Antibody Fv design against a Kribbella DUF2218 domain-containing protein

Target, the DUF2218 domain-containing protein from Kribbella (possibly a single domain of it): MPALEAHVETPRADRYRSQLTSHLSHGPGGLQVVSESADELVVDLGTATWTIRSTPDHLILHLEADDPGALEQQSTRVAHRVEQLGRRDSLAVVWAAVG

Starting Fv, numbered sequentially along its heavy (H:) and light (L:) chains: VH: EVQLQQSGTVLARPGASVKMSCKASGYTFNDYDMHWVKQRPGQGLEWIGTIWVDFGLPSYNQKFKGKAKLTAVTSASTAYMEVSSLTNEDSAVYYCTRSDFVTPYGMEYWGQGTSVTVSS VL: DVLMTQTPLSLPVSLGDQASISCRSSQSLVDSNGDTYLEWYLQKPGQSPKLLIYKESDRASGVPDRFSGSGSGTDFTLKISRVEAEDLGVYYCFQSKTTATFGGGTKLEIK

Predicted structure:
């Protein structure tokens, strides 16, 4: 299954994951949460599955989809949302293929 | 200046459908989510649903599943709501309003409302 | 579903009085990060709703400091320290922790 992963360096990774969890699973337009734990959130985007993990110094974003076109489209949208949230820290999402 | 411009008043017959629009300006459309709210005459506010416009993913109040359909055309900075199988209980003012993804609390900007009247 | 109960339904006050409006949720509105998903809106006659308070107690841009919000997970209060004529209208509380729900509204009447 095609997949992309990004490791976003930040000393506030846990804080960003918590903010994403709050935005994605709570608010009026909450998305379908597949699973949630202390350091991981898995979200169904319809055409892709988005996994968000945190370590002390990295926010780890994983996307997988059956369709390579859907994967590319969703990776752009996910990167935009994460960079928007992390603008103050100049977060940058750089995707790498995983196999 | 942030503006949400809604489509005009609709007079409809029972059993028909209506599709109304909410055109956004003054901001980057994909940075915000769009919500829809119903208010019948002399009554309170009722949340219908929300669409993540960049993902095209709607979420609905259970009461409105199958009644309302939320879509968006990002190239036109426009969100749409279609209300189907109209009855007198669908006669209402319908508002669109946005929320900030970065600060997800608070719907600060509202459209002017679209009035729908269903009569035979 | 989260139920939101507002009291009173109607609140007559004189100009300059303090006003207090209550809202109760059937479930806690506090998430695991300590954020409270409670907002207050004012709808003046003939107008769209306007955001007053978000996150239980934070005033929206341009909202006078005579408006203050407070609460405890399930019990919330909006206070207006000195009611002015422009404050006339219907006040709604709103939760967005589990989908979304408006309260039934409280009509502030200047009298």
């Amino acid at each position: 299954m095609p997949a992309l992963e990004a490791h976003v360096e930040t000393p506030r990774a846990d804080r960003y994951r918590s903010q994403l969890t709050s935005h994605l699973s709570h608010g009026p337009g909450g998305l379908q949460v597949v699973s949630e734990s202390a350091d991981e959130l898995v979200v169904d985007l319809g055409t892709a599955t988005w996994t968000i993990r945190s370590t002390p110094d990295h926010l780890i974003l994983h996307l997988e989809a059956d369709d390579p076109g859907a994967l590319e489209q969703q990776s752009t949208r996910v990167a935009h949302r994460v960079e928007q949230l992390g603008r103050r820290d100049s977060l940058a999402v750089v995707w790498a293929a995983v196999g | 200046e942030v503006q949400l411009q809604q489509s005009g008043t609709v007079l409809a017959r029972p059993g028909a459908s209506v599709k109304m629009s909410c055109k956004a300006s003054g901001y980057t459309f994909n940075d915000y989510d769009m919500h829809w709210v119903k208010q019948r005459p002399g009554q309170g506010l009722e949340w219908i649903g929300t669409i993540w416009v960049d993902f095209g993913l709607p979420s609905y109040n259970q009461k409105f599943k199958g009644k309302a359909k939320l879509t968006a055309v990002t190239s036109a900075s426009t969100a749409y709501m279609e209300v189907s199988s109209l009855t007198n209980e669908d006669s209402a003012v319908y508002y669109c309003t946005r929320s900030d993804f970065v600060t997800p609390y608070g719907m600060e900007y509202w459209g002017q409302g679209t009035s729908v009247t269903v009569s035979s | 579903d989260v139920l939101m109960t507002q009291t009173p339904l109607s609140l007559p006050v004189s100009l300059g009085d303090q006003a207090s409006i209550s809202c109760r949720s059937s479930q806690s509105l506090v998430d695991s990060n300590g954020d409270t998903y409670l907002e207050w809106y004012l709808q003046k006659p003939g107008q769209s709703p306007k955001l007053l308070i978000y996150k239980e107690s934070d005033r929206a841009s341009g909202v006078p400091d005579r408006f203050s919000g407070s609460g405890s997970g399930t019990d919330f209060t909006l206070k207006i320290s000195r009611v002015e004529a422009e404050d006339l209208g219907v006040y709604y509380c709103f939760q967005s922790k589990t989908t979304a729900t408006f309260g039934g509204g409280t009509k502030l009447e200047i009298k």

The structures and effects described here are computed predictions, unverified by experiment.

The first candidate, H:L57V/L:Y37F, gave a predicted gain over the starting design. In CDR-H2, valine kept the leucine's packing against target L31 and L45. (Unprefixed residues belong to the target throughout.) In CDR-L1, removing the tyrosine hydroxyl cost hydrogen bonds to S22 and H26, but the ring stayed on H26 and also reached G27. Nearby, H:W52 gained a hydrogen bond to the G29 backbone. The lost bonds were apparently dispensable, though neither mutation could be credited alone. This pair became the incumbent.

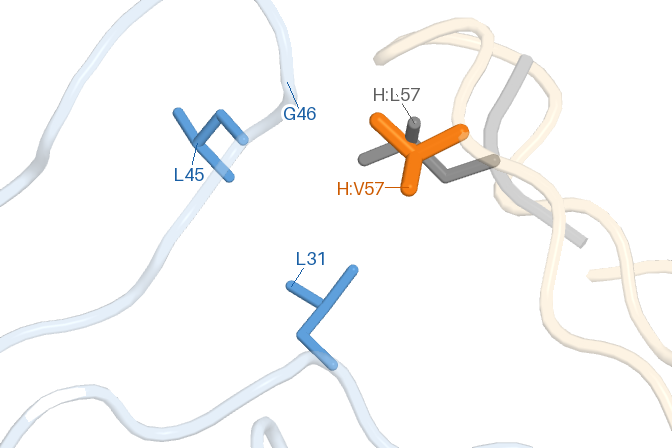
H:L57V beside L31, L45 and G46, with the old side chain gray, the new one orange and target residues blue. Here and below, any dashes link polar atoms that lie close in one sampled model; the text follows the consensus of the predictions, so the two can differ.

With H:F101P, predicted affinity fell sharply. This CDR-H3 phenylalanine had lain against L20, H23, L24 and R81, bridging two target helices, and had made a backbone hydrogen bond to H23. Proline only grazed H23 and R81. Its short ring and constrained backbone probably could not reproduce either interaction.

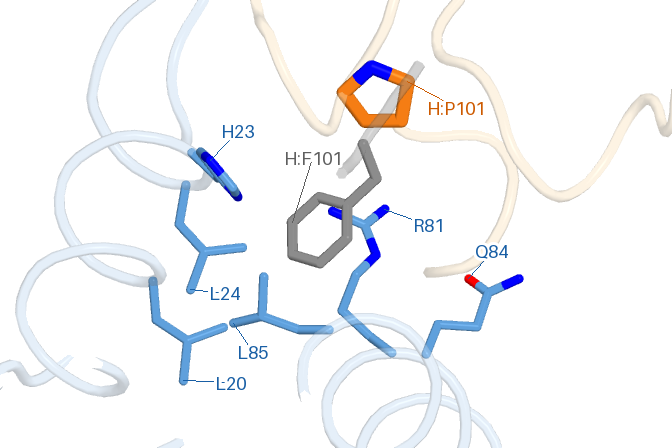
H:F101P with target L20, H23, L24 and R81.

H:D33Y/H:F101I brought a large predicted loss. The model could not place the antibody reliably, so the new contacts were unknown. The pair removed both the CDR-H1 aspartate's salt bridge to R81 and the aromatic ring resting on that arginine, and either could have contributed.

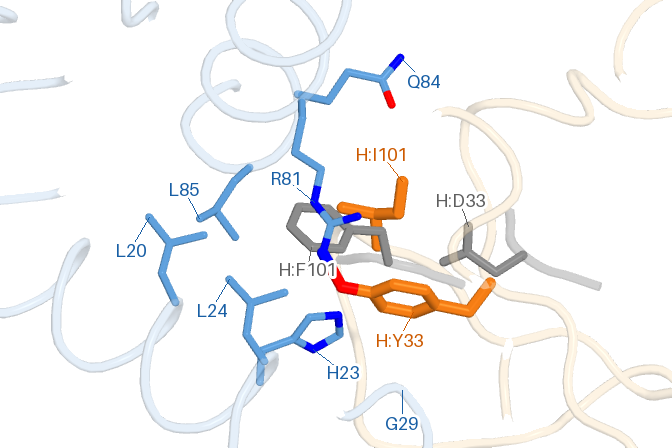
H:F101I and H:D33Y with target H23, L24, G29 and R81.

H:W52Y was predicted to diminish binding greatly. The CDR-H2 tryptophan had packed against L24, L31 and R81 while hydrogen bonding to the G29 backbone. Tyrosine bonded to the backbone of P28, G29 and G30 and kept L31, but lost L24 and R81. Extra polar contacts with this loop apparently could not replace the broad indole's reach to the helices.

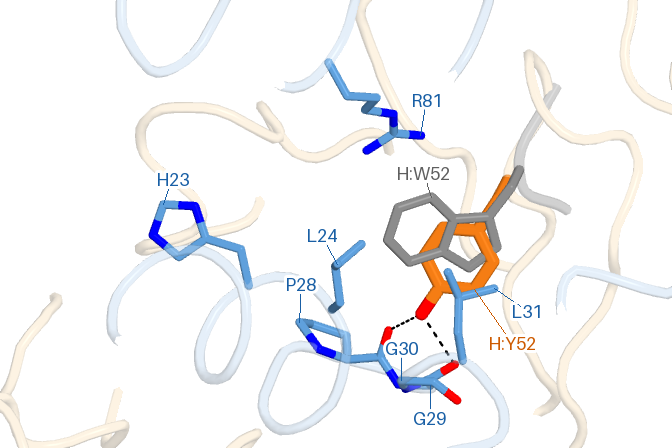
H:W52Y with target L24, P28, G29, G30, L31 and R81.

Predicted affinity was much lower for H:F55I/L:S96V. No dependable binding arrangement emerged. The CDR-H2 phenylalanine had occupied a patch formed by L31, L45, R77, V78 and R81, while the CDR-L3 serine sat against G27 and P28 with a backbone hydrogen bond to G27. Isoleucine may have underfilled the patch, or valine crowded the loop, but the two effects could not be separated.

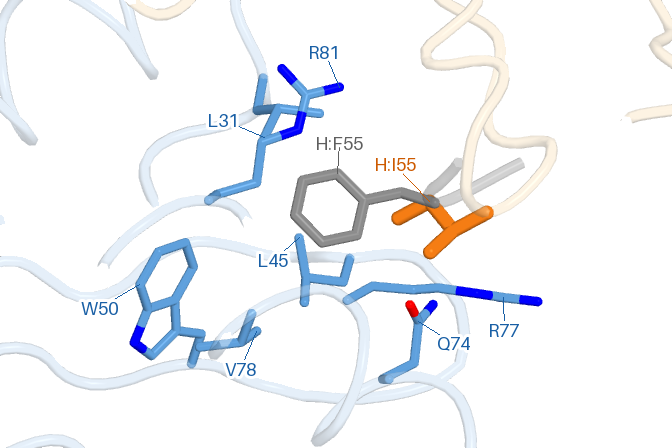
H:F55I, overlaid on the incumbent's pose, with target L31, L45, R77, V78 and R81.

H:T103S was expected to help. Neither threonine nor serine at this CDR-H3 position made steady contact with the target, although H:D54 gained packing on R77. Dropping the methyl group might have let the loop settle differently, but the contacts offered no clear explanation. The mutation joined the incumbent.

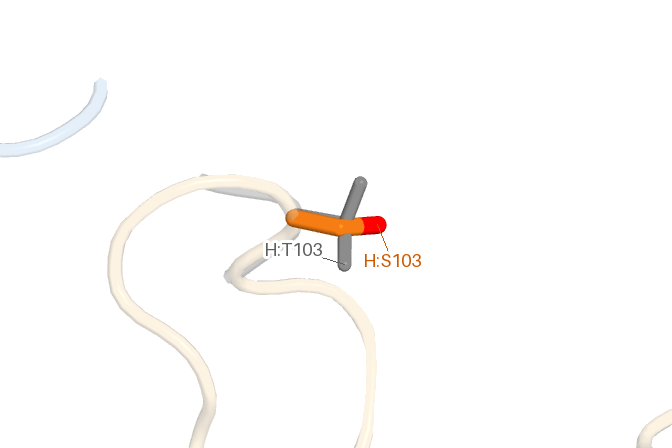
H:T103S, with no target residue near enough to draw.

H:W52Y, tried on this new incumbent, again produced a large predicted loss. Tyrosine hydrogen bonded to the backbone from G29 to L31 and packed along that stretch, once more giving up L24 and R81. H:D31 also lost its backbone bond to Q84. The repeat supported the idea that this position needs to span both loop and helices.

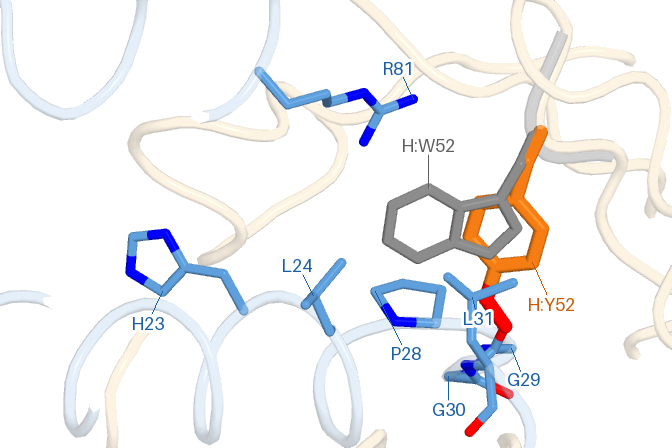
H:W52Y in the H:T103S background, with target L24, G29, G30, L31 and R81.

For H:F101I alone, predicted affinity fell. Isoleucine packed on R81 and made a backbone bond to it, but let go of H23 and L24, and H:D31 lost its contacts with Q84. A branched aliphatic side chain seemed unable to bridge the helices as the flat ring had. The milder outcome than with H:D33Y/H:F101I suggested that losing the aspartate had also mattered, although the backgrounds differed.

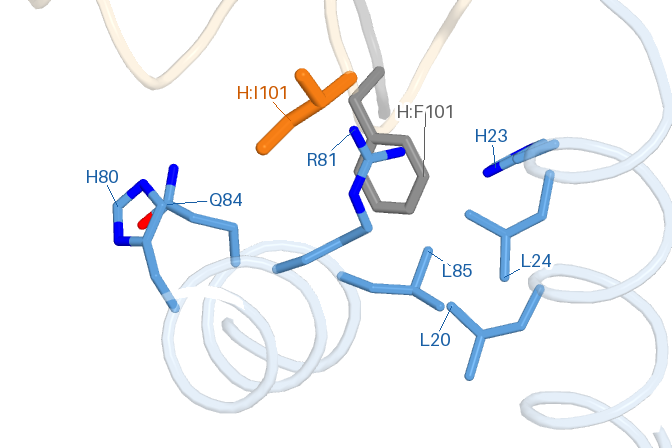
H:F101I with target H23, L24 and R81.

H:F101K was expected to hurt badly. Lysine retained some packing on R81 but lost H23 and L24, and it brought a positive charge close to the arginine. Repulsion probably compounded the loss of the ring.

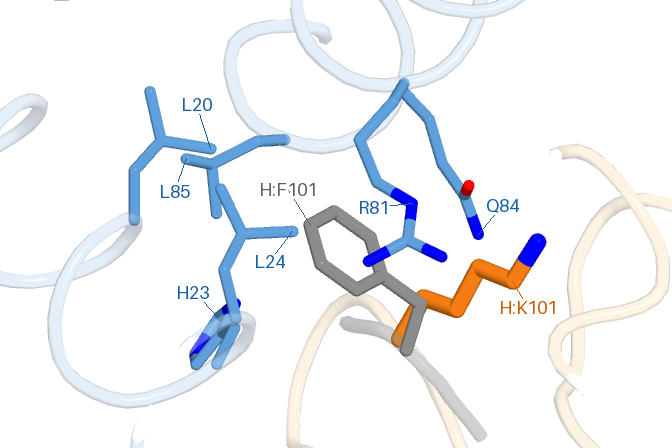
H:F101K with target H23, L24 and R81.

Predicted affinity also dropped steeply with H:F101L. The complex was too uncertain to read, leaving unexplained why leucine fared worse than isoleucine. Together, these substitutions suggested that the site between H23, L24 and R81 needs aromatic shape as well as hydrophobicity.

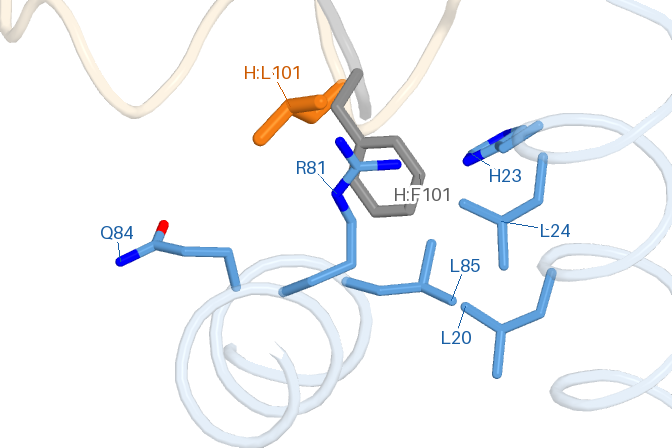
H:F101L with target L20, H23, L24 and R81.

H:N30E led to a predicted loss. The CDR-H1 asparagine had only brushed H80 and R81, and glutamate stayed at the fringe of R81 without forming a salt bridge. Elsewhere, H:T50 lost a hydrogen bond to the P28 backbone. The slight contacts at the mutated position did not account for the decline.

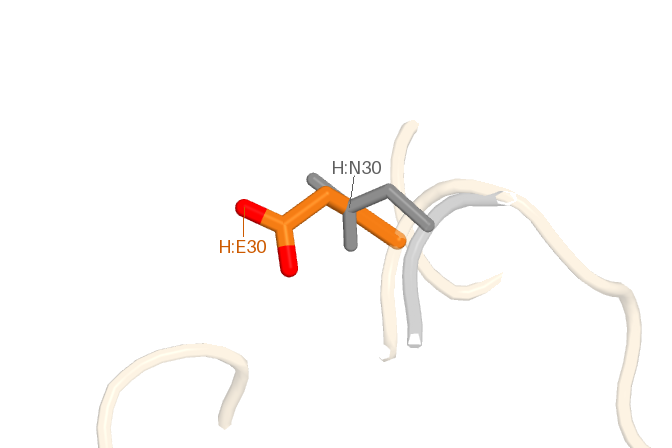
H:N30E, with no target residue close enough to be shown.

H:D54E/H:V57I was predicted to diminish binding. In CDR-H2, the longer glutamate kept its contacts with R77, hydrogen bonded to H80 and packed on H80 and R81, but the aspartate's salt bridge to R81 was gone. Isoleucine touched L31 and L45 just as valine had. H:W52 also lost R81, and H:V102 its backbone bond to H23. A displaced carboxylate was a plausible cause, though the extra bulk at H:57 could not be excluded.

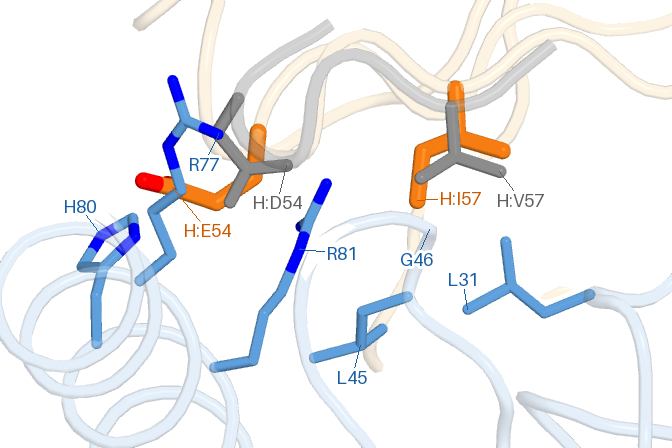
H:D54E and H:V57I with target L31, L45, R77, H80 and R81.

A large predicted loss followed H:F55Q. The model found no convincing placement for this candidate. Phenylalanine had covered L31, L45 and V78 and lain against R77 and R81, a largely nonpolar surface that a flexible, polar amide would probably fill poorly. This single mutation showed that the prediction depended heavily on the residue at H:55.

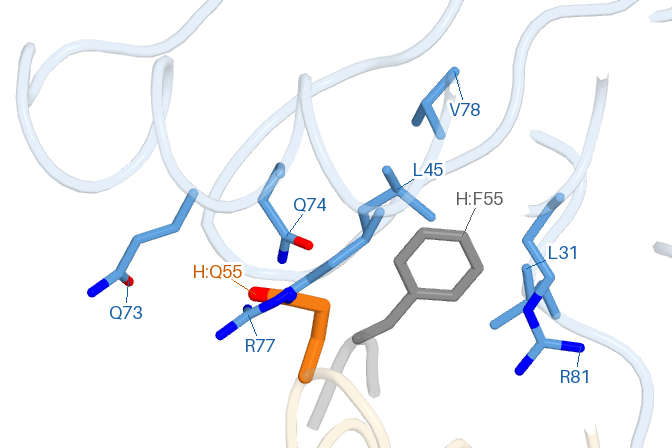
H:F55Q, superposed on the incumbent's pose, with target L31, L45, R77, V78 and R81.

With H:W52E, predicted affinity was far lower. The binding mode was uncertain, so no glutamate contacts could be assigned. An acid near R81 might seem suitable, but it removed the indole's packing on L24, L31 and R81 and would put a charge beside two leucines. As with tyrosine, lost nonpolar coverage was the likely problem.

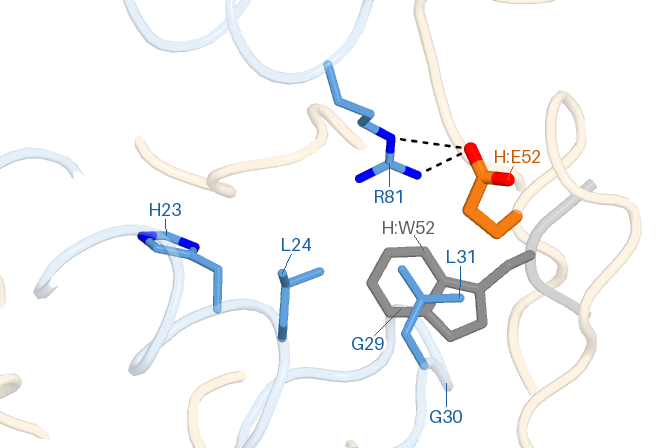
H:W52E with target L24, G29, L31 and R81.

L:K97Y was predicted to boost binding. The CDR-L3 lysine had packed on H26. Tyrosine kept that contact and made a backbone hydrogen bond to H26, while H:T50 gained packing on P28. A neutral aromatic may be a better neighbor for the histidine and may steady the backbone bond, which lysine had made only in some earlier models. The mutation was carried into the incumbent.

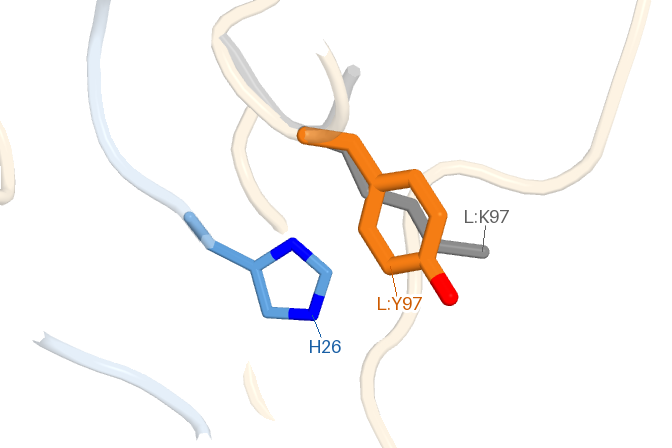
L:K97Y beside target H26.

Predicted affinity fell steeply for H:F55L/H:V102T. Leucine contacted only R77, abandoning L31, L45, V78 and R81. In CDR-H3, threonine lost the valine's backbone bond to H23 and its packing on Q84, making only glancing contacts. Both sites weakened, so neither mutation could take the blame alone, though the result fit the other losses seen when H:F55 was replaced.

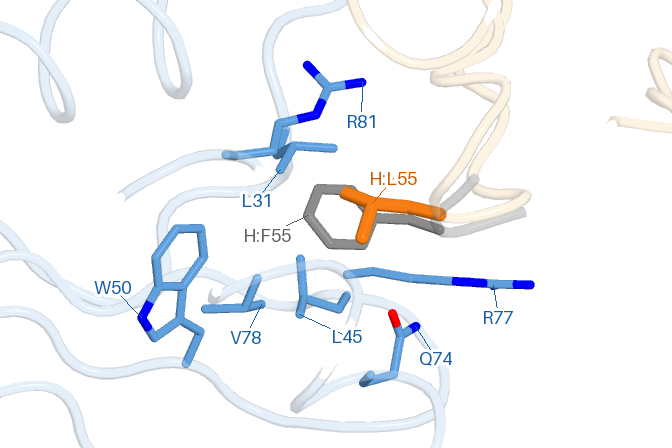
H:F55L with target L31, L45, R77, V78 and R81.

The best design overall carried H:L57V/H:T103S/L:Y37F/L:K97Y, with a large predicted gain over the start and a confidently modelled interface.

Final Fv: VH: EVQLQQSGTVLARPGASVKMSCKASGYTFNDYDMHWVKQRPGQGLEWIGTIWVDFGVPSYNQKFKGKAKLTAVTSASTAYMEVSSLTNEDSAVYYCTRSDFVSPYGMEYWGQGTSVTVSS VL: DVLMTQTPLSLPVSLGDQASISCRSSQSLVDSNGDTFLEWYLQKPGQSPKLLIYKESDRASGVPDRFSGSGSGTDFTLKISRVEAEDLGVYYCFQSYTTATFGGGTKLEIK

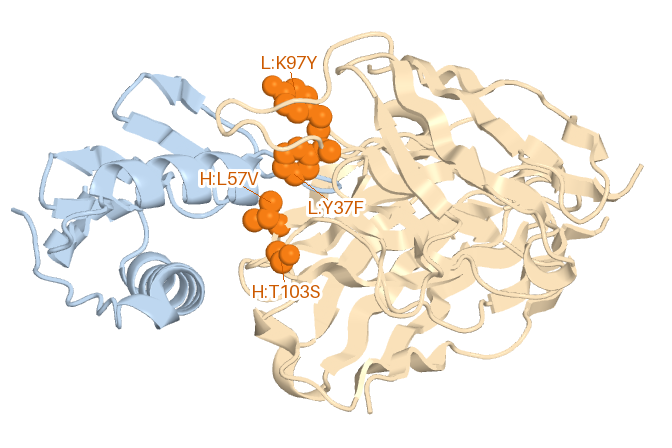
The final complex, with the target pale blue, the binder pale orange and side chains that differ from the start as orange spheres.

Against this target, the predictions favored aromatic side chains gathered around R81: tryptophan at H:52 reaching L24 and L31, phenylalanine at H:55 covering L31, L45, R77 and V78, and phenylalanine at H:101 lying against H23 and L24. Every candidate that replaced one of them lost predicted affinity, whether the substitute was aliphatic, polar, charged or, at H:52, a smaller aromatic. They also favored keeping the aspartates at H:33 and H:54 that paired with R81, and valines at H:57 and H:102, although these positions were changed only in combinations.

Along the H26 to G29 loop, the preferred design placed aromatics at L:37 and L:97 against H26, with small residues such as L:S96 making backbone hydrogen bonds. Serine was favored at H:103 for reasons the contacts left unclear. The predictions argued against putting a positive charge beside R81, adding a glutamate at H:30, or trading broad aromatic packing for extra hydrogen bonds.